An aspartate on a helix sits at the heart of this site, hydrogen-bonded to the backbone of a nanobody's CDR3 loop. It belongs to our target, a bacterial cytotoxic translational repressor of a toxin-antitoxin stability system.

Here is the target: MAEPAFTRAFQRRTIVVEKIASTTELELLDRTLARIVRDPYLPERFPAFYDPQHPTFLVRTDPFLIEFAVDEEADRITFVSLFYRG

And here is the starting nanobody: QVQLVESGGALVQPGGSLRLSCAASGFTVFNYTMRWYRQAPGKEREWVAGISRFGSSTSYEDSVEGRFTISRDDARNTVYLQMNSLKPEDTAVYYCTKREGFFGLLKEDDYWGQGTQVTVSS

Predicted complex (target, then binder):
Amino acid sequence: MAEPAFTRAFQRRTIVVEKIASTTELELLDRTLARIVRDPYLPERFPAFYDPQHPTFLVRTDPFLIEFAVDEEADRITFVSLFYRG
Amino acid sequence: QVQLVESGGALVQPGGSLRLSCAASGFTVFNYTMRWYRQAPGKEREWVAGISRFGSSTSYEDSVEGRFTISRDDARNTVYLQMNSLKPEDTAVYYCTKREGFFGLLKEDDYWGQGTQVTVSS
């Protein structure tokens, strides 16, 4: 499995989240990102319908919603968006 | 496999400067929080400096702020610690670390190098 990639939008959002979320919330985010990298086909993922030409998936773990894409031929994950409701 | 190799430690006089290097393999340094720790003889390891993933921020222990600068070279996959105005109390073995997780908050695995000795004496 290739190392995951991160869009610039995801990178910018994590910079903001690191400054405002609690340590406990950031630990939850770290665990969830690790789970997605370990198995991007995890059962709690659901399809995002934002762009049908570039399908993505979502994992909800309050207060976060994490969007990622899977390139099945390359066995690679790209983290696309991060939403935080804190 | 994750590997961290520190280098650049030396004997220097007070007021001198050194740059430590931490060459990393098995992962992309830019994607993770990286930290420097040090351990003086007979003391616990203490955090010295950190650099956040994606290059967003740096942080320092109070006693080194203004004198030490952490940086990274993503093309060489290497983290640096520039140490200026060195003092005898900076004498220690310096370690570069990668913490598990994007924010370095998972306790499952810490990856440490073997360390590099910095000695500051007249």

Numbering runs sequentially along each chain, with no antibody scheme. Nothing here is measured: the structures are predicted, and a computed assessment of each interface decides the outcome.

That aspartate is the target's Asp30, and the binder's Phe102, Phe103, Leu105 and Leu106 gather around it. CDR2 reaches the target's helix from Gln11 to Glu18, while CDR1 meets its loop at Glu3 and Phe6. Each candidate is made from, and compared with, the best design so far, which we call the parent.

We begin with isoleucine in place of Asn31 and histidine in place of Gly104, and the candidate scores level with the parent. Position 31 trades a hydrogen bond to the target's Glu3 for packing. The histidine finds no lasting partner, and the binder's Leu105 loses its backbone bond to Asp30, at no evident net cost.

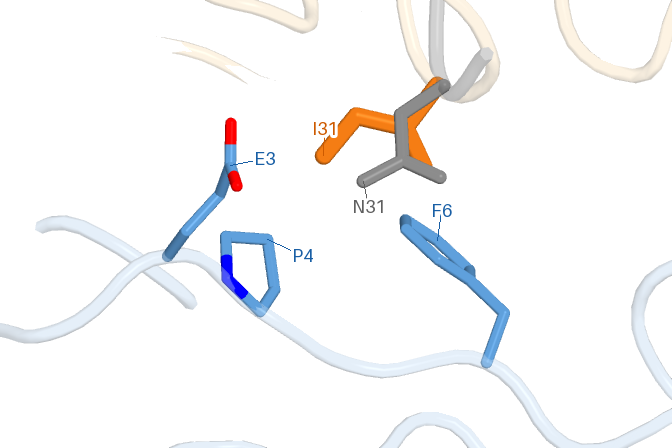
Isoleucine in place of Asn31 near the target's Glu3 and Phe6, with the old side chain gray, the new one orange and target residues blue. Throughout, dashed lines are the polar contacts of just the one model drawn; the discussion ignores those that don't recur across predictions.

Tyrosine in place of Thr28, with arginine in place of Ser52, also leaves predicted binding about the same. The threonine's hydrogen bonds to the target's Glu3 give way to packing, while the arginine gains a salt bridge to its Glu18. Loss and gain may cancel, and the parent stays.

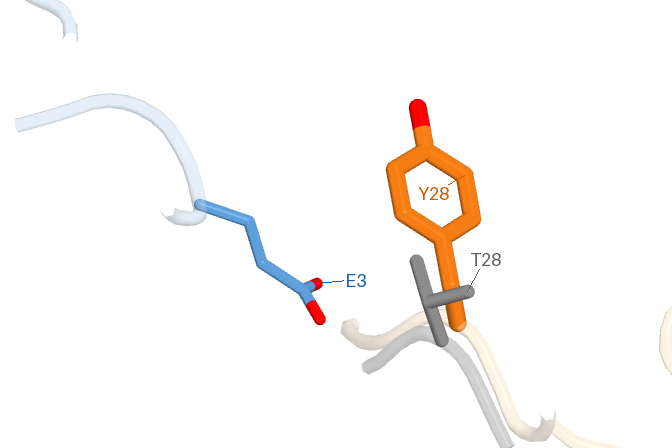
Tyrosine in place of Thr28, beside the target's Glu3.

Now take aspartate in place of both Phe54 and Leu106, and lysine in place of Phe103. This candidate is predicted to bind far worse, and its position on the target is uncertain. Charges replace hydrophobic side chains that covered the target's Phe6, Leu26, Leu29 and Asp30, probably spoiling that packing.

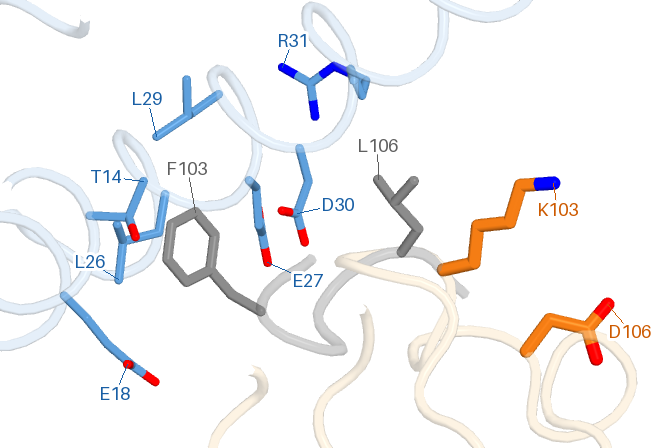
Lysine in place of Phe103 and aspartate in place of Leu106, laid onto the parent's pose near the target's Leu26 and Asp30.

With threonine in place of Asn31 and aspartate in place of Phe103, the design scores below the parent. No reliable complex emerges, but Phe103 lay against the target's Leu26 and Leu29, flanked by Glu18 and Asp30. A greasy patch with acidic edges should suit aspartate poorly.

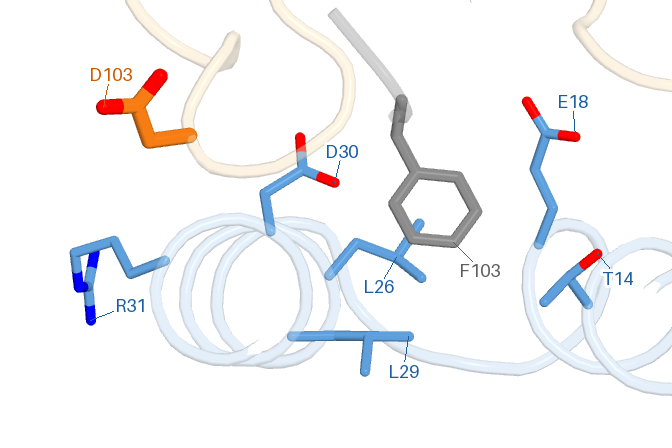
Aspartate in place of Phe103, on the parent's pose among the target's Glu18, Leu26, Leu29 and Asp30.

Next come tryptophan in place of Phe54, tyrosine in place of Gly104 and lysine in place of Leu106. The result is roughly a tie, so we keep the parent. The larger ring extends to the target's Ile15, perhaps offsetting the leucine's lost packing against Asp30 and Arg31. Neither tyrosine nor lysine makes a persistent contact.

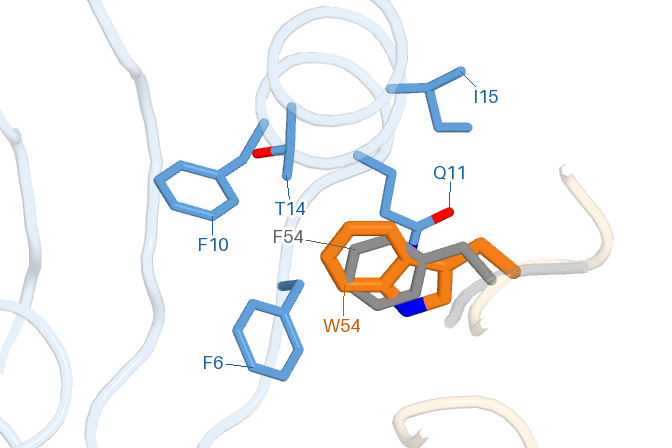
Tryptophan in place of Phe54, with the target's Phe6, Gln11, Thr14 and Ile15.

Leucine in place of Phe54, together with tyrosine in place of Phe102, is predicted to bind better. The tyrosine keeps the old ring's contacts, adds packing against the target's Phe10 and Thr14, and hydrogen-bonds to that threonine, as its hydroxyl allows. The leucine leaves the target's Phe6 and Thr14 for Ile15 while holding Gln11. We cannot divide the credit, and both swaps enter the new parent.

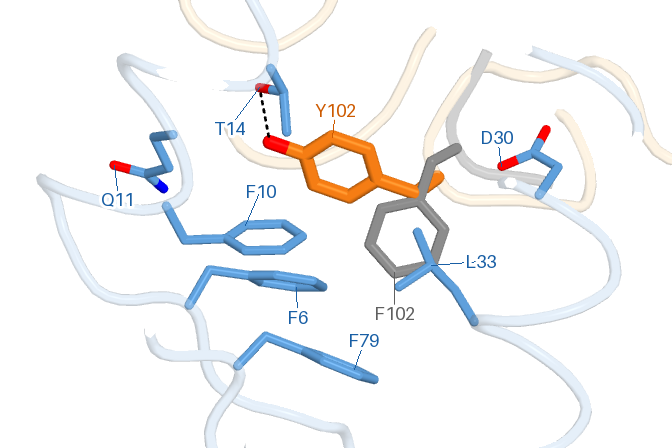
Tyrosine in place of Phe102, with the target's Phe6, Phe10, Thr14 and Leu33.

From there, leucine in place of Arg53 and aspartate in place of Leu106 score far below the parent. The modelled complex is unreliable, but the swaps remove a salt bridge to the target's Glu18 and put negative charge near its Asp30. Either could hurt.

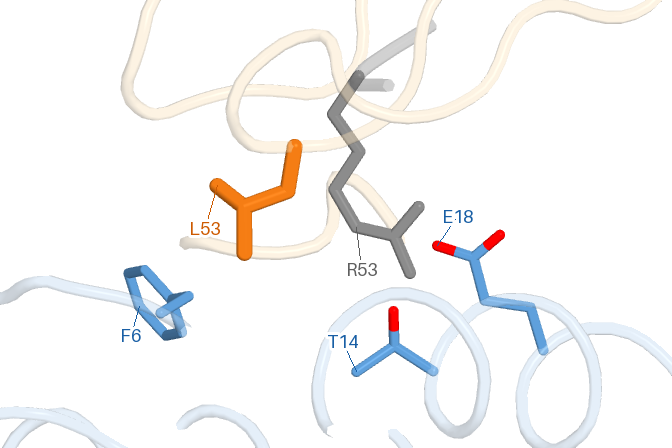
Leucine in place of Arg53, with the target's Thr14 and Glu18.

What about proline in place of Arg53 and phenylalanine in place of Tyr102? Predicted binding is worse, with no settled placement. The parent's salt bridge to Glu18 and hydrogen bond to Thr14 on the target both become impossible, though we cannot tell which loss matters.

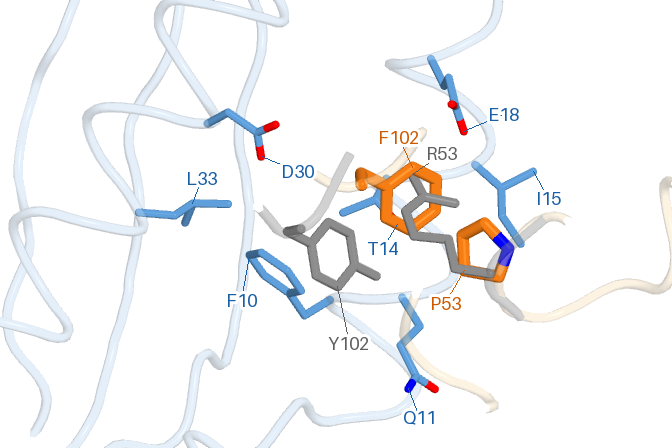
Phenylalanine in place of Tyr102 and proline in place of Arg53, on the parent's pose by the target's Thr14 and Glu18.

Serine in place of Asn31 and glycine in place of Leu105 put the candidate far below the parent. Its geometry is uncertain, but glycine has no side chain to cover the target's Leu26 and Glu27, and it may also loosen CDR3.

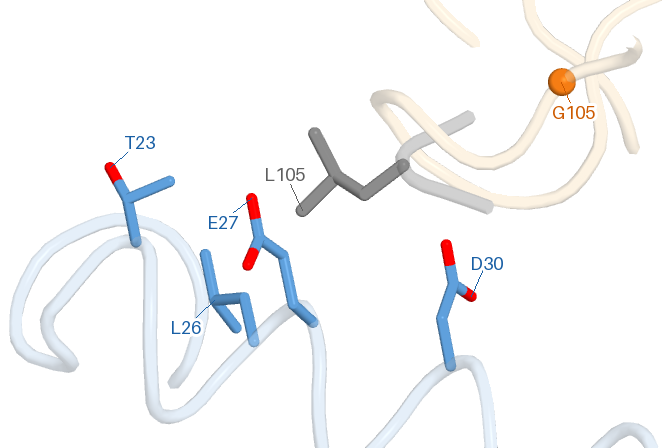
Glycine in place of Leu105, on the parent's pose near the target's Leu26 and Glu27.

Another candidate carries asparagine in place of Phe27, tyrosine in place of Arg53 and phenylalanine in place of Tyr102. It is predicted to bind far worse and cannot be placed with confidence. Again the groups that bonded to the target's Glu18 and Thr14 are gone. Phe27 only grazed the target's Glu3, so contacts say little about its part.

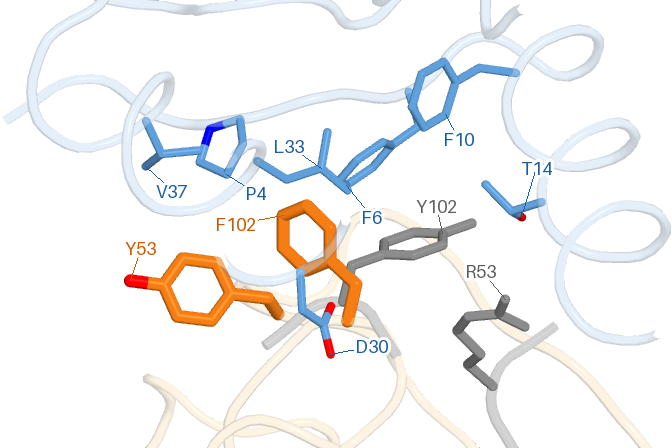
Phenylalanine in place of Tyr102 and tyrosine in place of Arg53, with the target's Phe6, Thr14 and Leu33.

Serine in place of Phe30, aspartate in place of Phe103 and valine in place of Leu106 score far below the parent, giving no dependable structure. The binder's Phe30 had no stable contact to lose. Suspicion therefore falls on CDR3, especially the acid facing the target's Leu26 and Leu29.

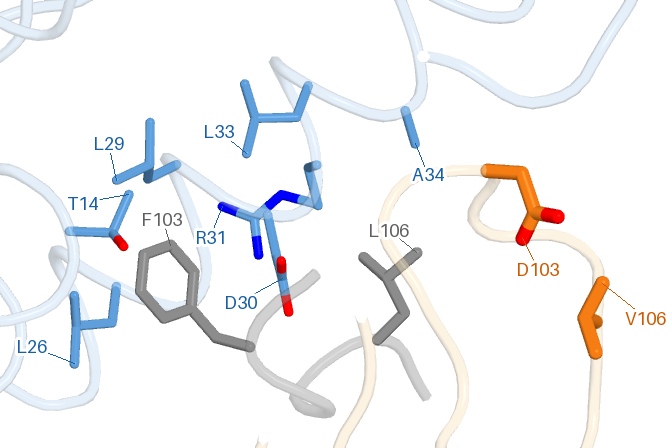
Aspartate in place of Phe103 and valine in place of Leu106, on the parent's pose by the target's Leu29, Asp30 and Arg31.

Consider lysine in place of Asn31, tryptophan in place of Leu54 and tyrosine in place of Lys107. Expected binding is far worse, and the arrangement is unresolved. Tryptophan was tolerated here earlier, and Lys107 merely brushed the target's Glu27. Losing the asparagine's hydrogen bond to the target's Gln11 may contribute, but hardly explains so large a drop.

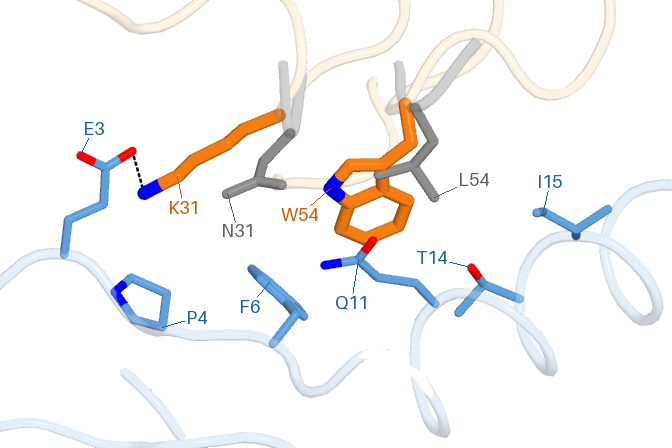
Tryptophan in place of Leu54 and lysine in place of Asn31, with the target's Phe6, Gln11 and Ile15.

With arginine in place of Phe27 and phenylalanine in place of Tyr32, the candidate scores below the parent. The tyrosine's hydrogen bond to the target's Glu3 disappears and the binder shifts. Its Asn31 leaves the target's Phe6 and Gln11, and its Arg53 loses the salt bridge. CDR1 may thus help position the whole interface.

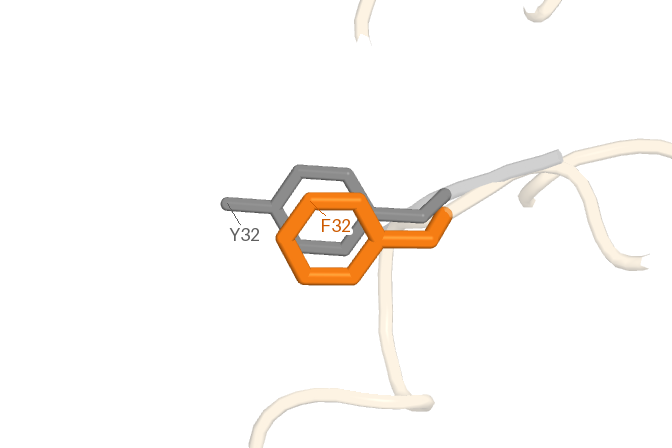
Phenylalanine in place of Tyr32, with the parent laid onto the new pose and no target residue near enough to draw.

Histidine in place of Phe27, tryptophan in place of Phe103 and tyrosine in place of Gly104 are predicted to bind far worse. Without a trustworthy model, crowding is only a guess: Phe103 already fitted between the target's Thr14 and Leu29, and this parent's Gly104 lies close enough to bond to Asp30 through its backbone.

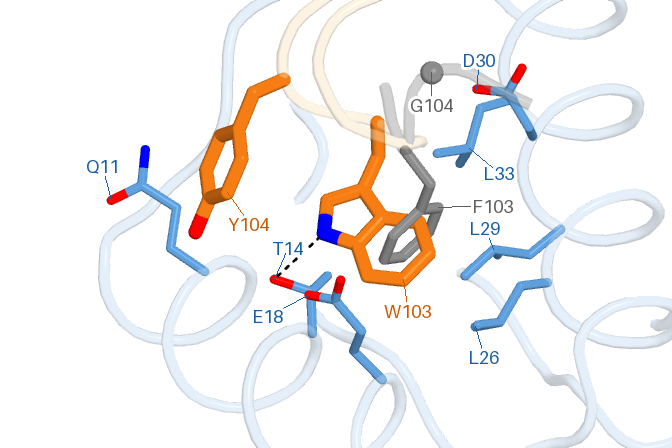
Tryptophan in place of Phe103 and tyrosine in place of Gly104, with the target's Thr14, Leu29 and Asp30.

Then we have tyrosine in place of Phe27, aspartate in place of Asn31 and methionine in place of Gly104. This scores far below the parent, with no clear binding mode. The new acid may repel the target's Glu3, and methionine may disturb the loop around its Asp30.

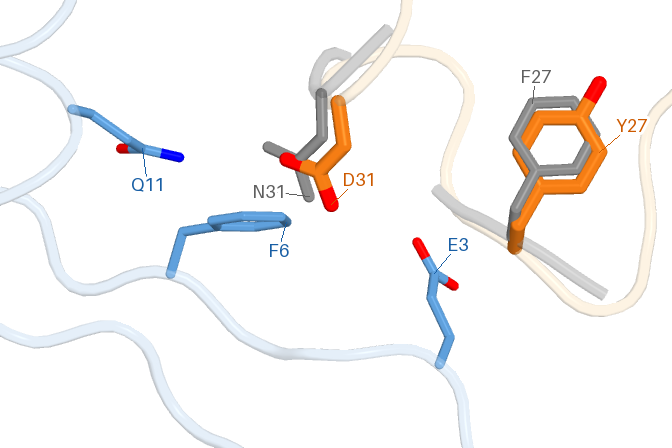
Aspartate in place of Asn31 and tyrosine in place of Phe27, on the parent's pose near the target's Glu3, Phe6 and Gln11.

Now take proline in place of Arg53, phenylalanine in place of Leu54 and asparagine in place of Arg99. This candidate is predicted to bind far better and becomes the parent. The restored ring spans the target's Phe6, Gln11, Thr14 and Ile15, and the binder's Leu105 now reaches the target's Thr23. Yet the salt bridge to Glu18 is gone, as are the hydrogen bonds to Gln11 and Thr14. Broader packing may outweigh them. Proline also appeared in a losing candidate, and position 99 has no regular target contact before or after, so contacts explain this gain only partly.

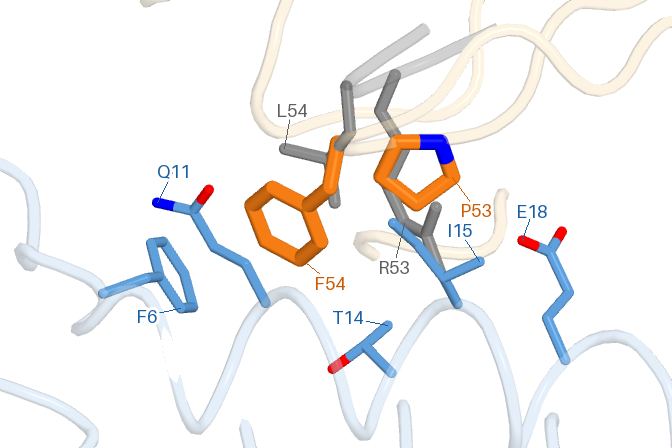
Phenylalanine in place of Leu54 and proline in place of Arg53, with the target's Phe6, Thr14, Ile15 and Glu18.

Serine in place of Gly104 and valine in place of Leu106 score far below this new parent. Binder positions 104 and 105 lose their backbone hydrogen bonds to the target's Asp30, and the shorter valine no longer rests against Asp30 and Arg31. Modest swaps seem enough to loosen the loop's hold.

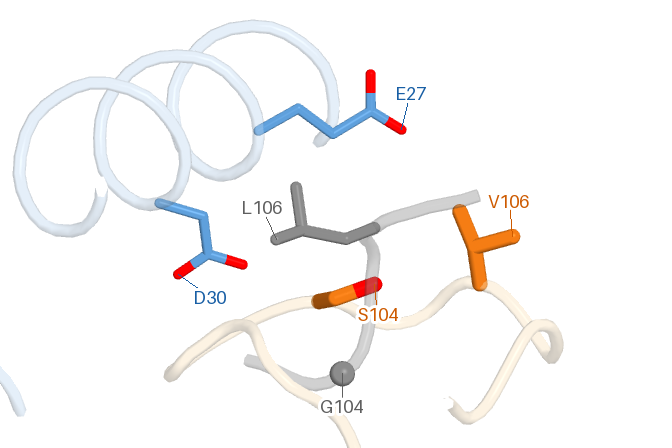
Valine in place of Leu106 and serine in place of Gly104, with the parent laid onto the new pose by the target's Glu27 and Asp30.

With aspartate in place of both Phe103 and Lys107, and glycine in place of Leu105, predicted binding is far worse. No convincing complex forms. The swaps strip away the side chains covering the target's Leu26 and add acids near its Glu27 and Asp30, a likely mismatch in both shape and charge.

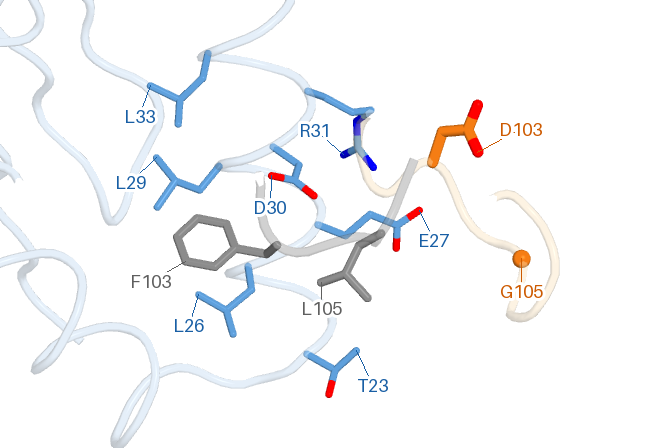
Aspartate in place of Phe103 and glycine in place of Leu105, on the parent's pose by the target's Leu26, Glu27 and Asp30.

The best design overall therefore carries proline in place of Arg53, asparagine in place of Arg99 and tyrosine in place of Phe102, with Phe54 back as it began. It is predicted to bind far better than the start, and its interface is modelled with confidence.

Its sequence is: QVQLVESGGALVQPGGSLRLSCAASGFTVFNYTMRWYRQAPGKEREWVAGISPFGSSTSYEDSVEGRFTISRDDARNTVYLQMNSLKPEDTAVYYCTKNEGYFGLLKEDDYWGQGTQVTVSS

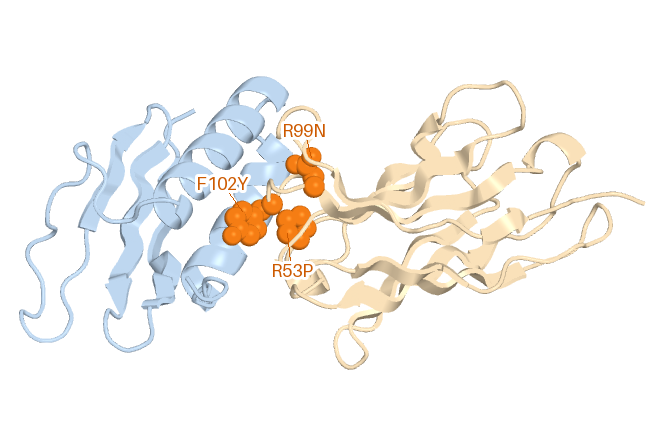
The whole final complex, target pale blue and binder pale orange, with side chains that differ from the start as orange spheres.

So what does this target want? The predictions favor a CDR3 whose backbone, from 102 through 105, hydrogen-bonds to the target's Asp30 while hydrophobic side chains cover the surrounding surface. That means tyrosine at 102 against the target's Phe6 and Leu33, phenylalanine at 103 against its Leu26 and Leu29, and leucines at 105 and 106 along the same helix. Glycine is the safest choice at 104, although the starting design tolerates larger residues there, and lysine at 106.

Outside CDR3, they favor phenylalanine at 54 across the target's Phe6 and the helix at Thr14, with the binder's Thr28 hydrogen-bonding to Glu3 and its Asn31 resting on Phe6. A salt bridge to the target's Glu18 is dispensable. Because the swaps come in groups, the warnings are inferences: avoid acids facing this already acidic site, charge or extra bulk at 103, and trimming the leucines that pack around Asp30.